# Reshaping a minibinder against a clostridial acyltransferase

A glutamate juts from a target helix otherwise rich in alanine and serine, beside a loop bearing arginine, proline and histidine. This site belongs to a protein from Clostridia, classed among sortase and related acyltransferases. All structures and binding effects described here were computed, not measured.

Target: MKIEPREYELPSGKALLVRSVTAADAEVHIKFKCMTSGETHFMARYPEECVYSPETAASLAACEESPFDFEVGVFDGEEQVGGVGVAQLRPHIKYRHRAYMGISIEQKYWGCGLGSYLVQLAIDQARANGFEQLELGVYSDNSRAIHLYEKFGFERYGIQPRAFKLKDGTYRDEIIMVKML

Starting binder: GVDVLELLKESRDPDFRELARMLREIRGAGVEELKRIRREKEDSFDQQASRMFNMVFRYLMKKLIEEAERR

Predicted complex (target, then binder):
């Protein structure tokens, strides 16, 4: 589904465009994923795994027309600099009330309130779409993201030990969180 | 807009290329035949295919059925 476009004003007074990511944005979207994957280890992929493919555009097209799923981007001119995705956990009847989310923001835009804005947007839109709970996984050492999610009422309910193996051979756990909507 | 079925012809993933080929073959089928094919393939794909593949498959089948309904 697509949200109504809107603006987010940075402390500097600069306005960013907040709108749904579309299939036409696929290259800009992958470039954004590559950038954020290189800035921290907190993302699912390394930058070399963030390669454009036709199936990326196909998945965005599917998301645009979904009654439940949404992919929202924050745009500075032509470039995507932030975003939040929410998807139905599984299509099966027993799972359809559950949604999964992920947020990413380029480091240049950290400390500007954008993370709080995107979390609140995801909560409000997921509730409006009829989801009953919003779930996520986060690196156990990502204290900034954990603090943000707890501020918005997400609660920890599980840990996947050694969920991530980094290239240097070290491991990170994944904390599993949920907010009831 | 973007022609997703045409884009998938260029995928480096052979599963997506085969999906595109299969969907082109059935594109002209009637509504009930398309719904039957969707159900049969969903059962197979739910056990063996990625989440992204299944999402794209369901979307494209929906588009094909909508096209058939307009005929």

The 71-residue binder began with Leu8, Ser11, Phe16 and Met52 around that glutamate, target Glu55. Each variant changed the current lead, initially this starting design, and was compared with it.

## Met55→Ala + Tyr59→Asp

In the binder's fourth helix, Met55 rested on target Ser59, and Tyr59 covered target Ala61, Ala62 and Glu65. The modelled interaction got weaker, and no reliable pose emerged. Both changes removed packing surface, and aspartate may also have repelled Glu65.

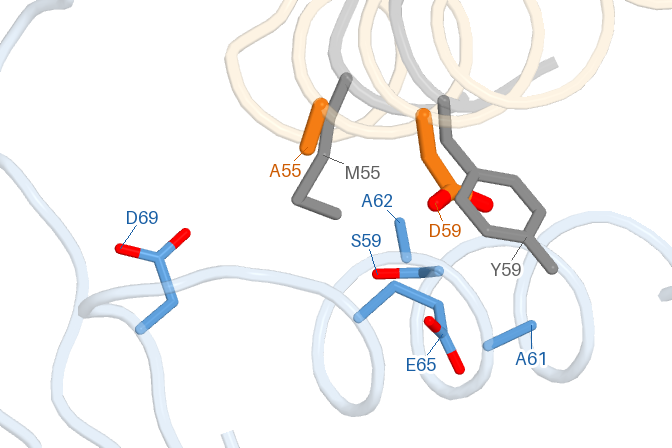
Tyr59→Asp and Met55→Ala near target Ser59, Ala62 and Glu65, with old side chains gray, new ones orange and target residues blue. The close-ups each come from a single predicted structure, whose polar contacts are dashed; only those that persist from model to model count as bonds in the text.

## Leu8→Ile + Tyr59→Lys

Leu8, in the first helix, lay against target Glu55, while Tyr59 spanned the target's alanines and Glu65. The modelled interface deteriorated sharply, leaving the binder's placement uncertain. Lysine complements glutamate's charge but may have been a poor substitute for a ring over alanines; isoleucine's branching could also have hurt.

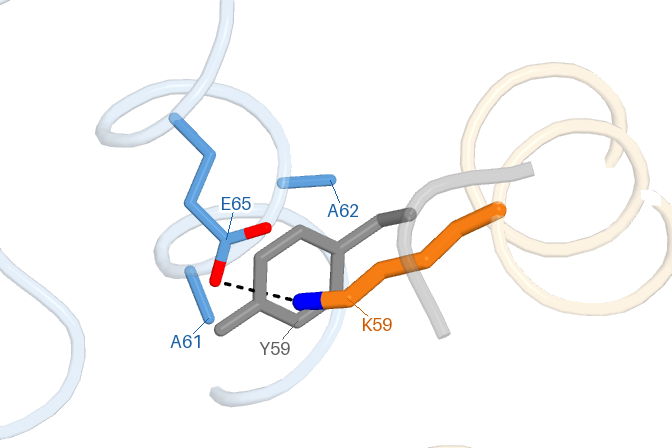
Tyr59→Lys beside target Ala61, Ala62 and Glu65.

## Asp13→Tyr + Asp46→Glu

Loop residue Asp13 sat near the like-charged target Glu55, and Asp46, in the third helix, grazed target His92. The pair weakened the modelled interaction. Removing a repulsion should help in principle, and without a dependable pose the loss went unexplained.

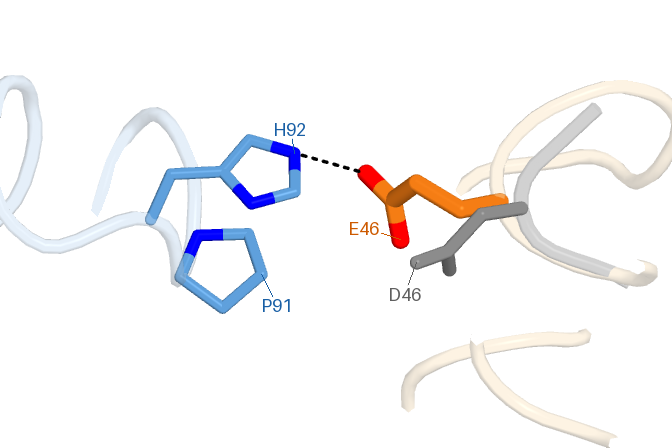
Asp46→Glu near target Pro91 and His92.

## Leu8→Asp + Ser11→Asn

Both old residues touched target Glu55, Leu8 through packing and Ser11 through a hydrogen bond from a loop. The modelled interaction became much weaker, with no trustworthy pose. Aspartate probably set a negative charge against the glutamate, and asparagine may have disrupted the bond.

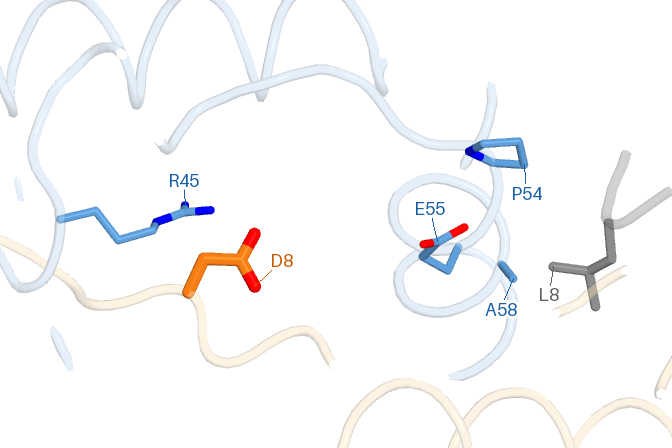
Leu8→Asp, overlaid on the earlier design's pose, near target Pro54, Glu55 and Ala58.

## Phe16→Tyr + Arg51→Met

Phe16, in the second helix, leaned on target Glu55. Arg51, in the fourth, hydrogen-bonded to the backbone of target Gln88 and Leu89 and packed against the latter. The modelled interface was about as good as before, and the lead stayed. Tyr16 and Met51 preserved the packing, and binder Leu8 reached target Ala58. The lost hydrogen bonds were apparently dispensable or offset.

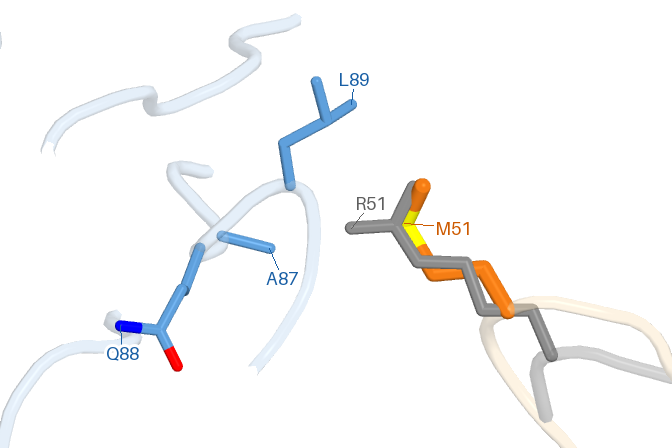
Arg51→Met beside target Ala87, Gln88 and Leu89.

## Val4→Tyr + Val56→Ile

Val4, in the first helix, touched target Ala58; Val56, in the fourth, touched target Ala58 and Ser59. The modelled interface improved, making this the current lead. Tyr4 spread across target Ala57, Ala58 and Ala61, Ile56 added target Glu55, and binder Met55 reached target Ala62. Larger side chains probably covered the flat alanine surface better, though their separate contributions were unresolved.

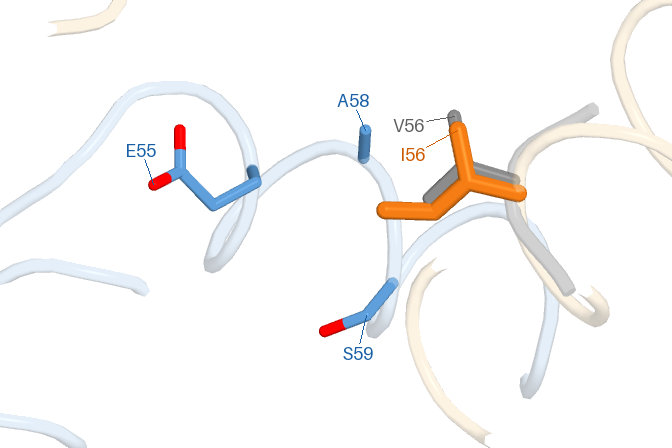
Val56→Ile against target Glu55, Ala58 and Ser59.

## Phe16→Tyr + Ser44→Ile

Phe16 packed against target Glu55, whereas Ser44, in the third helix, had no consistent target contact. The modelled interaction got stronger, and both changes were kept. Tyr16 retained its packing, Ile44 stayed clear of the target, and binder Met52 gained target Ser59. These contacts did little to explain the gain, which may have been indirect.

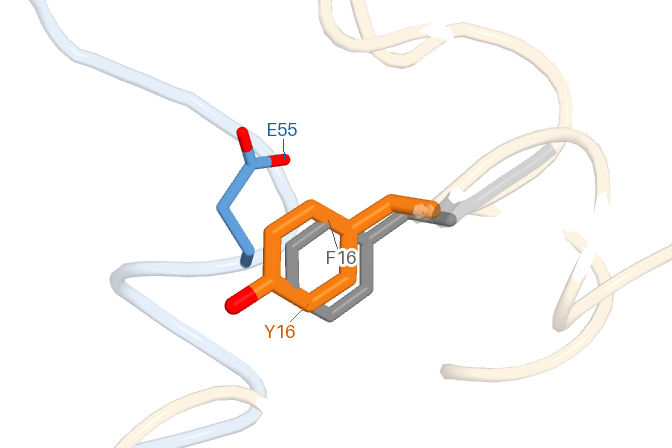
Phe16→Tyr next to target Glu55.

## Asp46→Glu + Ala49→Tyr

Asp46 now rested on target His92, and loop residue Ala49 had no lasting partner on the target. Together the changes improved the modelled interface and were carried forward. Glu46 formed a salt bridge with target Arg90 and both hydrogen-bonded to and packed against His92; Tyr49 made no regular contact. Glutamate's reach plausibly helped, but it had earlier failed alongside Tyr13 and was never tested alone.

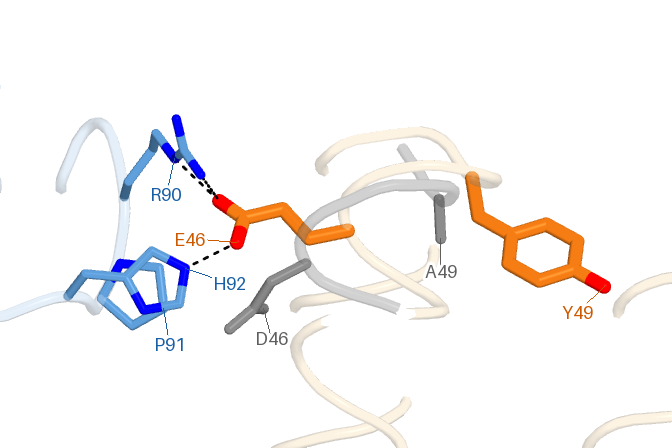
Asp46→Glu and Ala49→Tyr, with target Arg90, Pro91 and His92.

## Tyr4→Thr + Glu46→Asp

Tyr4 covered the target's alanine patch, and Glu46 engaged target Arg90 and His92. A large deterioration of the modelled interface followed. Thr4 touched only target Ala58, while binder Leu8 and Met55 lost target Pro54 and Ala62, respectively. Asp46 gave up packing but kept both polar bonds, so the missing ring seemed the likelier cause.

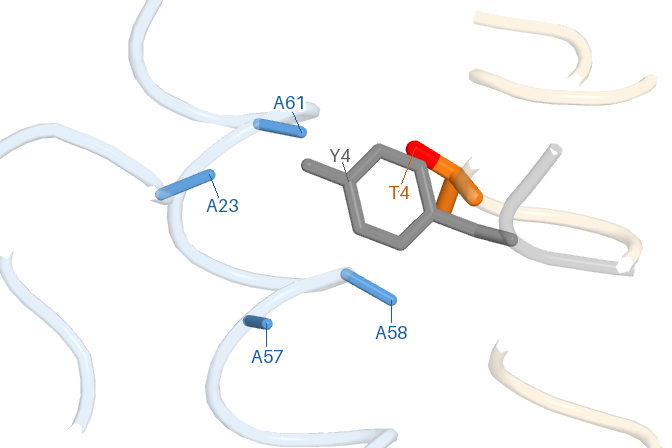
Tyr4→Thr near target Ala57, Ala58 and Ala61.

## Tyr4→Thr + Ile56→Asn

Tyr4 and Ile56 both lay on target Ala58, with Ile56 also against target Glu55 and Ser59. The modelled interaction was far weaker, and the binder had no well-defined placement. Polar replacements presumably stripped hydrophobic cover from the middle of the site.

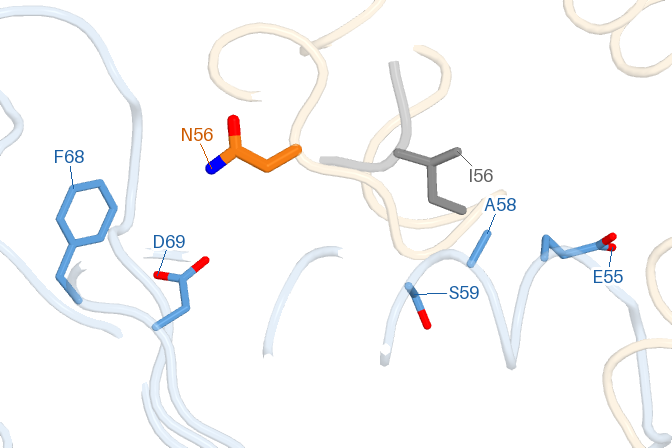
Ile56→Asn, superimposed on the earlier design's pose, near target Glu55, Ala58 and Ser59.

## Arg51→Tyr + Lys63→Tyr

Arg51 by now only brushed target Leu89 and Tyr100, while Lys63, in the fourth helix, formed a salt bridge with target Glu65. The modelled interface deteriorated greatly. Tyr51 hydrogen-bonded to target Asp69 and packed against it and Gln88, but Tyr63 held no stable contact. Binder Glu46 touched target Pro91 yet lost its bridge to Arg90, and binder Tyr59 lost a hydrogen bond to Glu65. The broken polar links probably outweighed the new contacts.

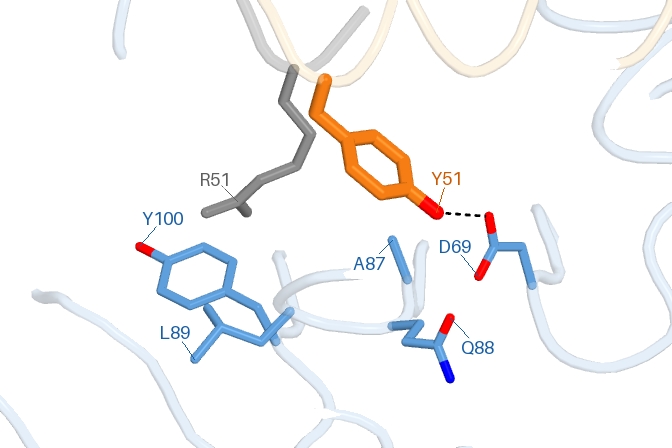
Arg51→Tyr among target Asp69, Gln88, Leu89 and Tyr100.

## Leu7→Met + Lys63→Arg

Leu7, in the first helix, skimmed target Pro54, and Lys63 paired with target Glu65. This variant had a weaker modelled interaction. Met7 packed against Pro54, and binder Arg51 regained its contacts with target Gln88 and Leu89. However, Arg63 formed no persistent bridge, and binder Tyr59 again lost its hydrogen bond, suggesting that positive charge alone did not secure Glu65.

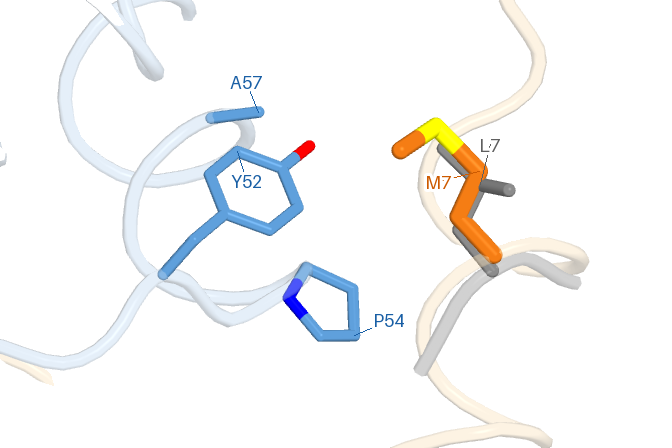
Leu7→Met beside target Tyr52, Pro54 and Ala57.

## Ser11→Thr + Met52→Ile

Ser11 hydrogen-bonded to target Glu55, and Met52, in the fourth helix, lay across target Glu55 and Ser59. The modelled interface deteriorated severely. Thr11 kept the bond, but Ile52 scarcely reached Ser59. Binder Tyr4 left the alanine patch, while binder Leu7 met target Ala58. One or both branched replacements may have shifted the first helix.

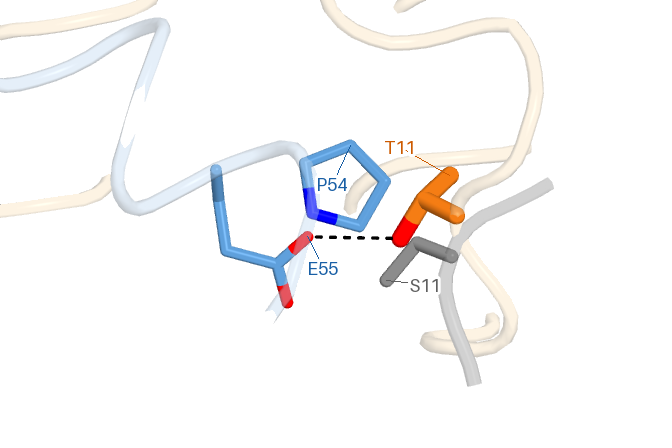
Ser11→Thr near target Pro54 and Glu55.

## Glu46→Asp + Met55→Arg

Glu46 engaged target Arg90 and His92, and Met55 packed against target Ser59 and Ala62. The modelled interaction was essentially unchanged, so the lead stood. Asp46 again kept the polar bonds without the packing. Arg55 touched Ala62, hydrogen-bonded to Ser59 and formed a salt bridge with target Asp69. Either both changes were tolerated or their effects cancelled.

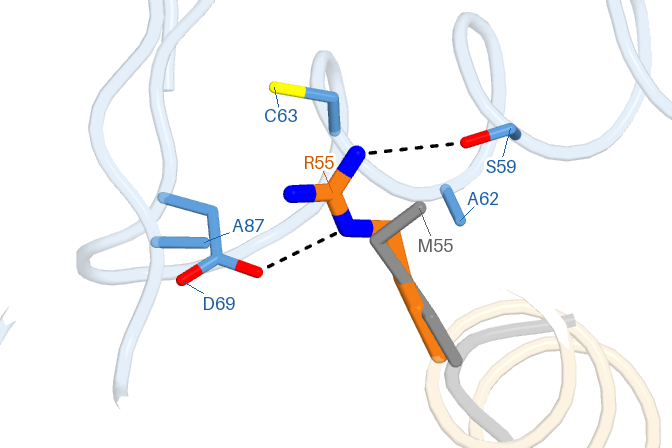
Met55→Arg near target Ser59, Ala62 and Asp69.

## Tyr4→Trp + Leu8→Lys

Tyr4 lay over target Ala57, Ala58 and Ala61, and Leu8 against target Pro54 and Glu55. The modelled interaction weakened drastically, and no credible pose remained. Tryptophan may have been too bulky, or lysine too polar for leucine's packing role.

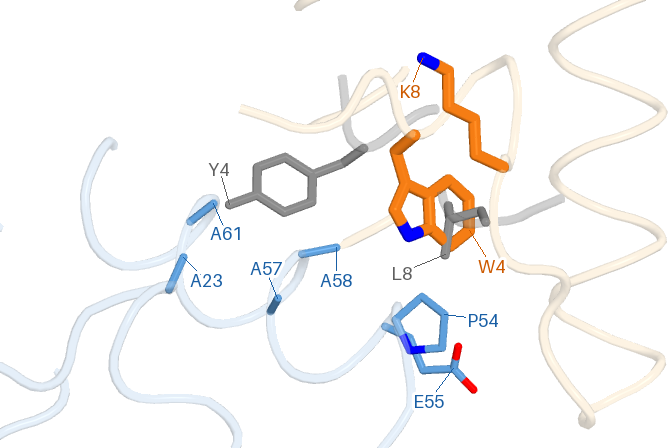
Tyr4→Trp and Leu8→Lys near target Pro54, Glu55, Ala57, Ala58 and Ala61.

## The final design and what the target wants

The best design carried Val4→Tyr + Phe16→Tyr + Ser44→Ile + Asp46→Glu + Ala49→Tyr + Val56→Ile. Its modelled interaction was far stronger than the starting binder's, and its interface was confidently predicted.

Final binder: GVDYLELLKESRDPDYRELARMLREIRGAGVEELKRIRREKEDIFEQQYSRMFNMIFRYLMKKLIEEAERR

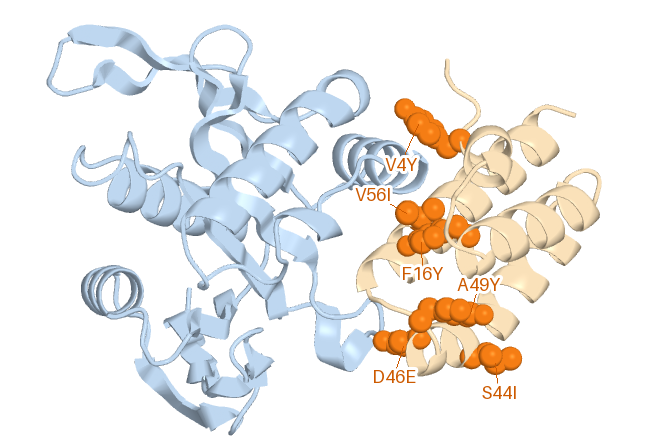
The final complex, with the target pale blue, the binder pale orange and side chains that differ from the start as orange spheres.

The predictions favored broad hydrophobic cover of the target helix: binder Tyr4 and Tyr59 over its alanines, with Leu8, Met52 and Ile56 packed around target Glu55. An aromatic ring at binder position 16 and a hydrogen bond from Ser11 completed that cluster. Binder position 55 seemed to need a long side chain, methionine or arginine.

At the edges, the predictions favored an acid at binder position 46 for target Arg90 and His92, and lysine at binder position 63 for target Glu65. They argued against small or polar replacements at binder positions 4 and 56, charges at 8 and 59, and replacing Met52 or Lys63. Because every variant combined changes, these preferences for individual positions remained inferences.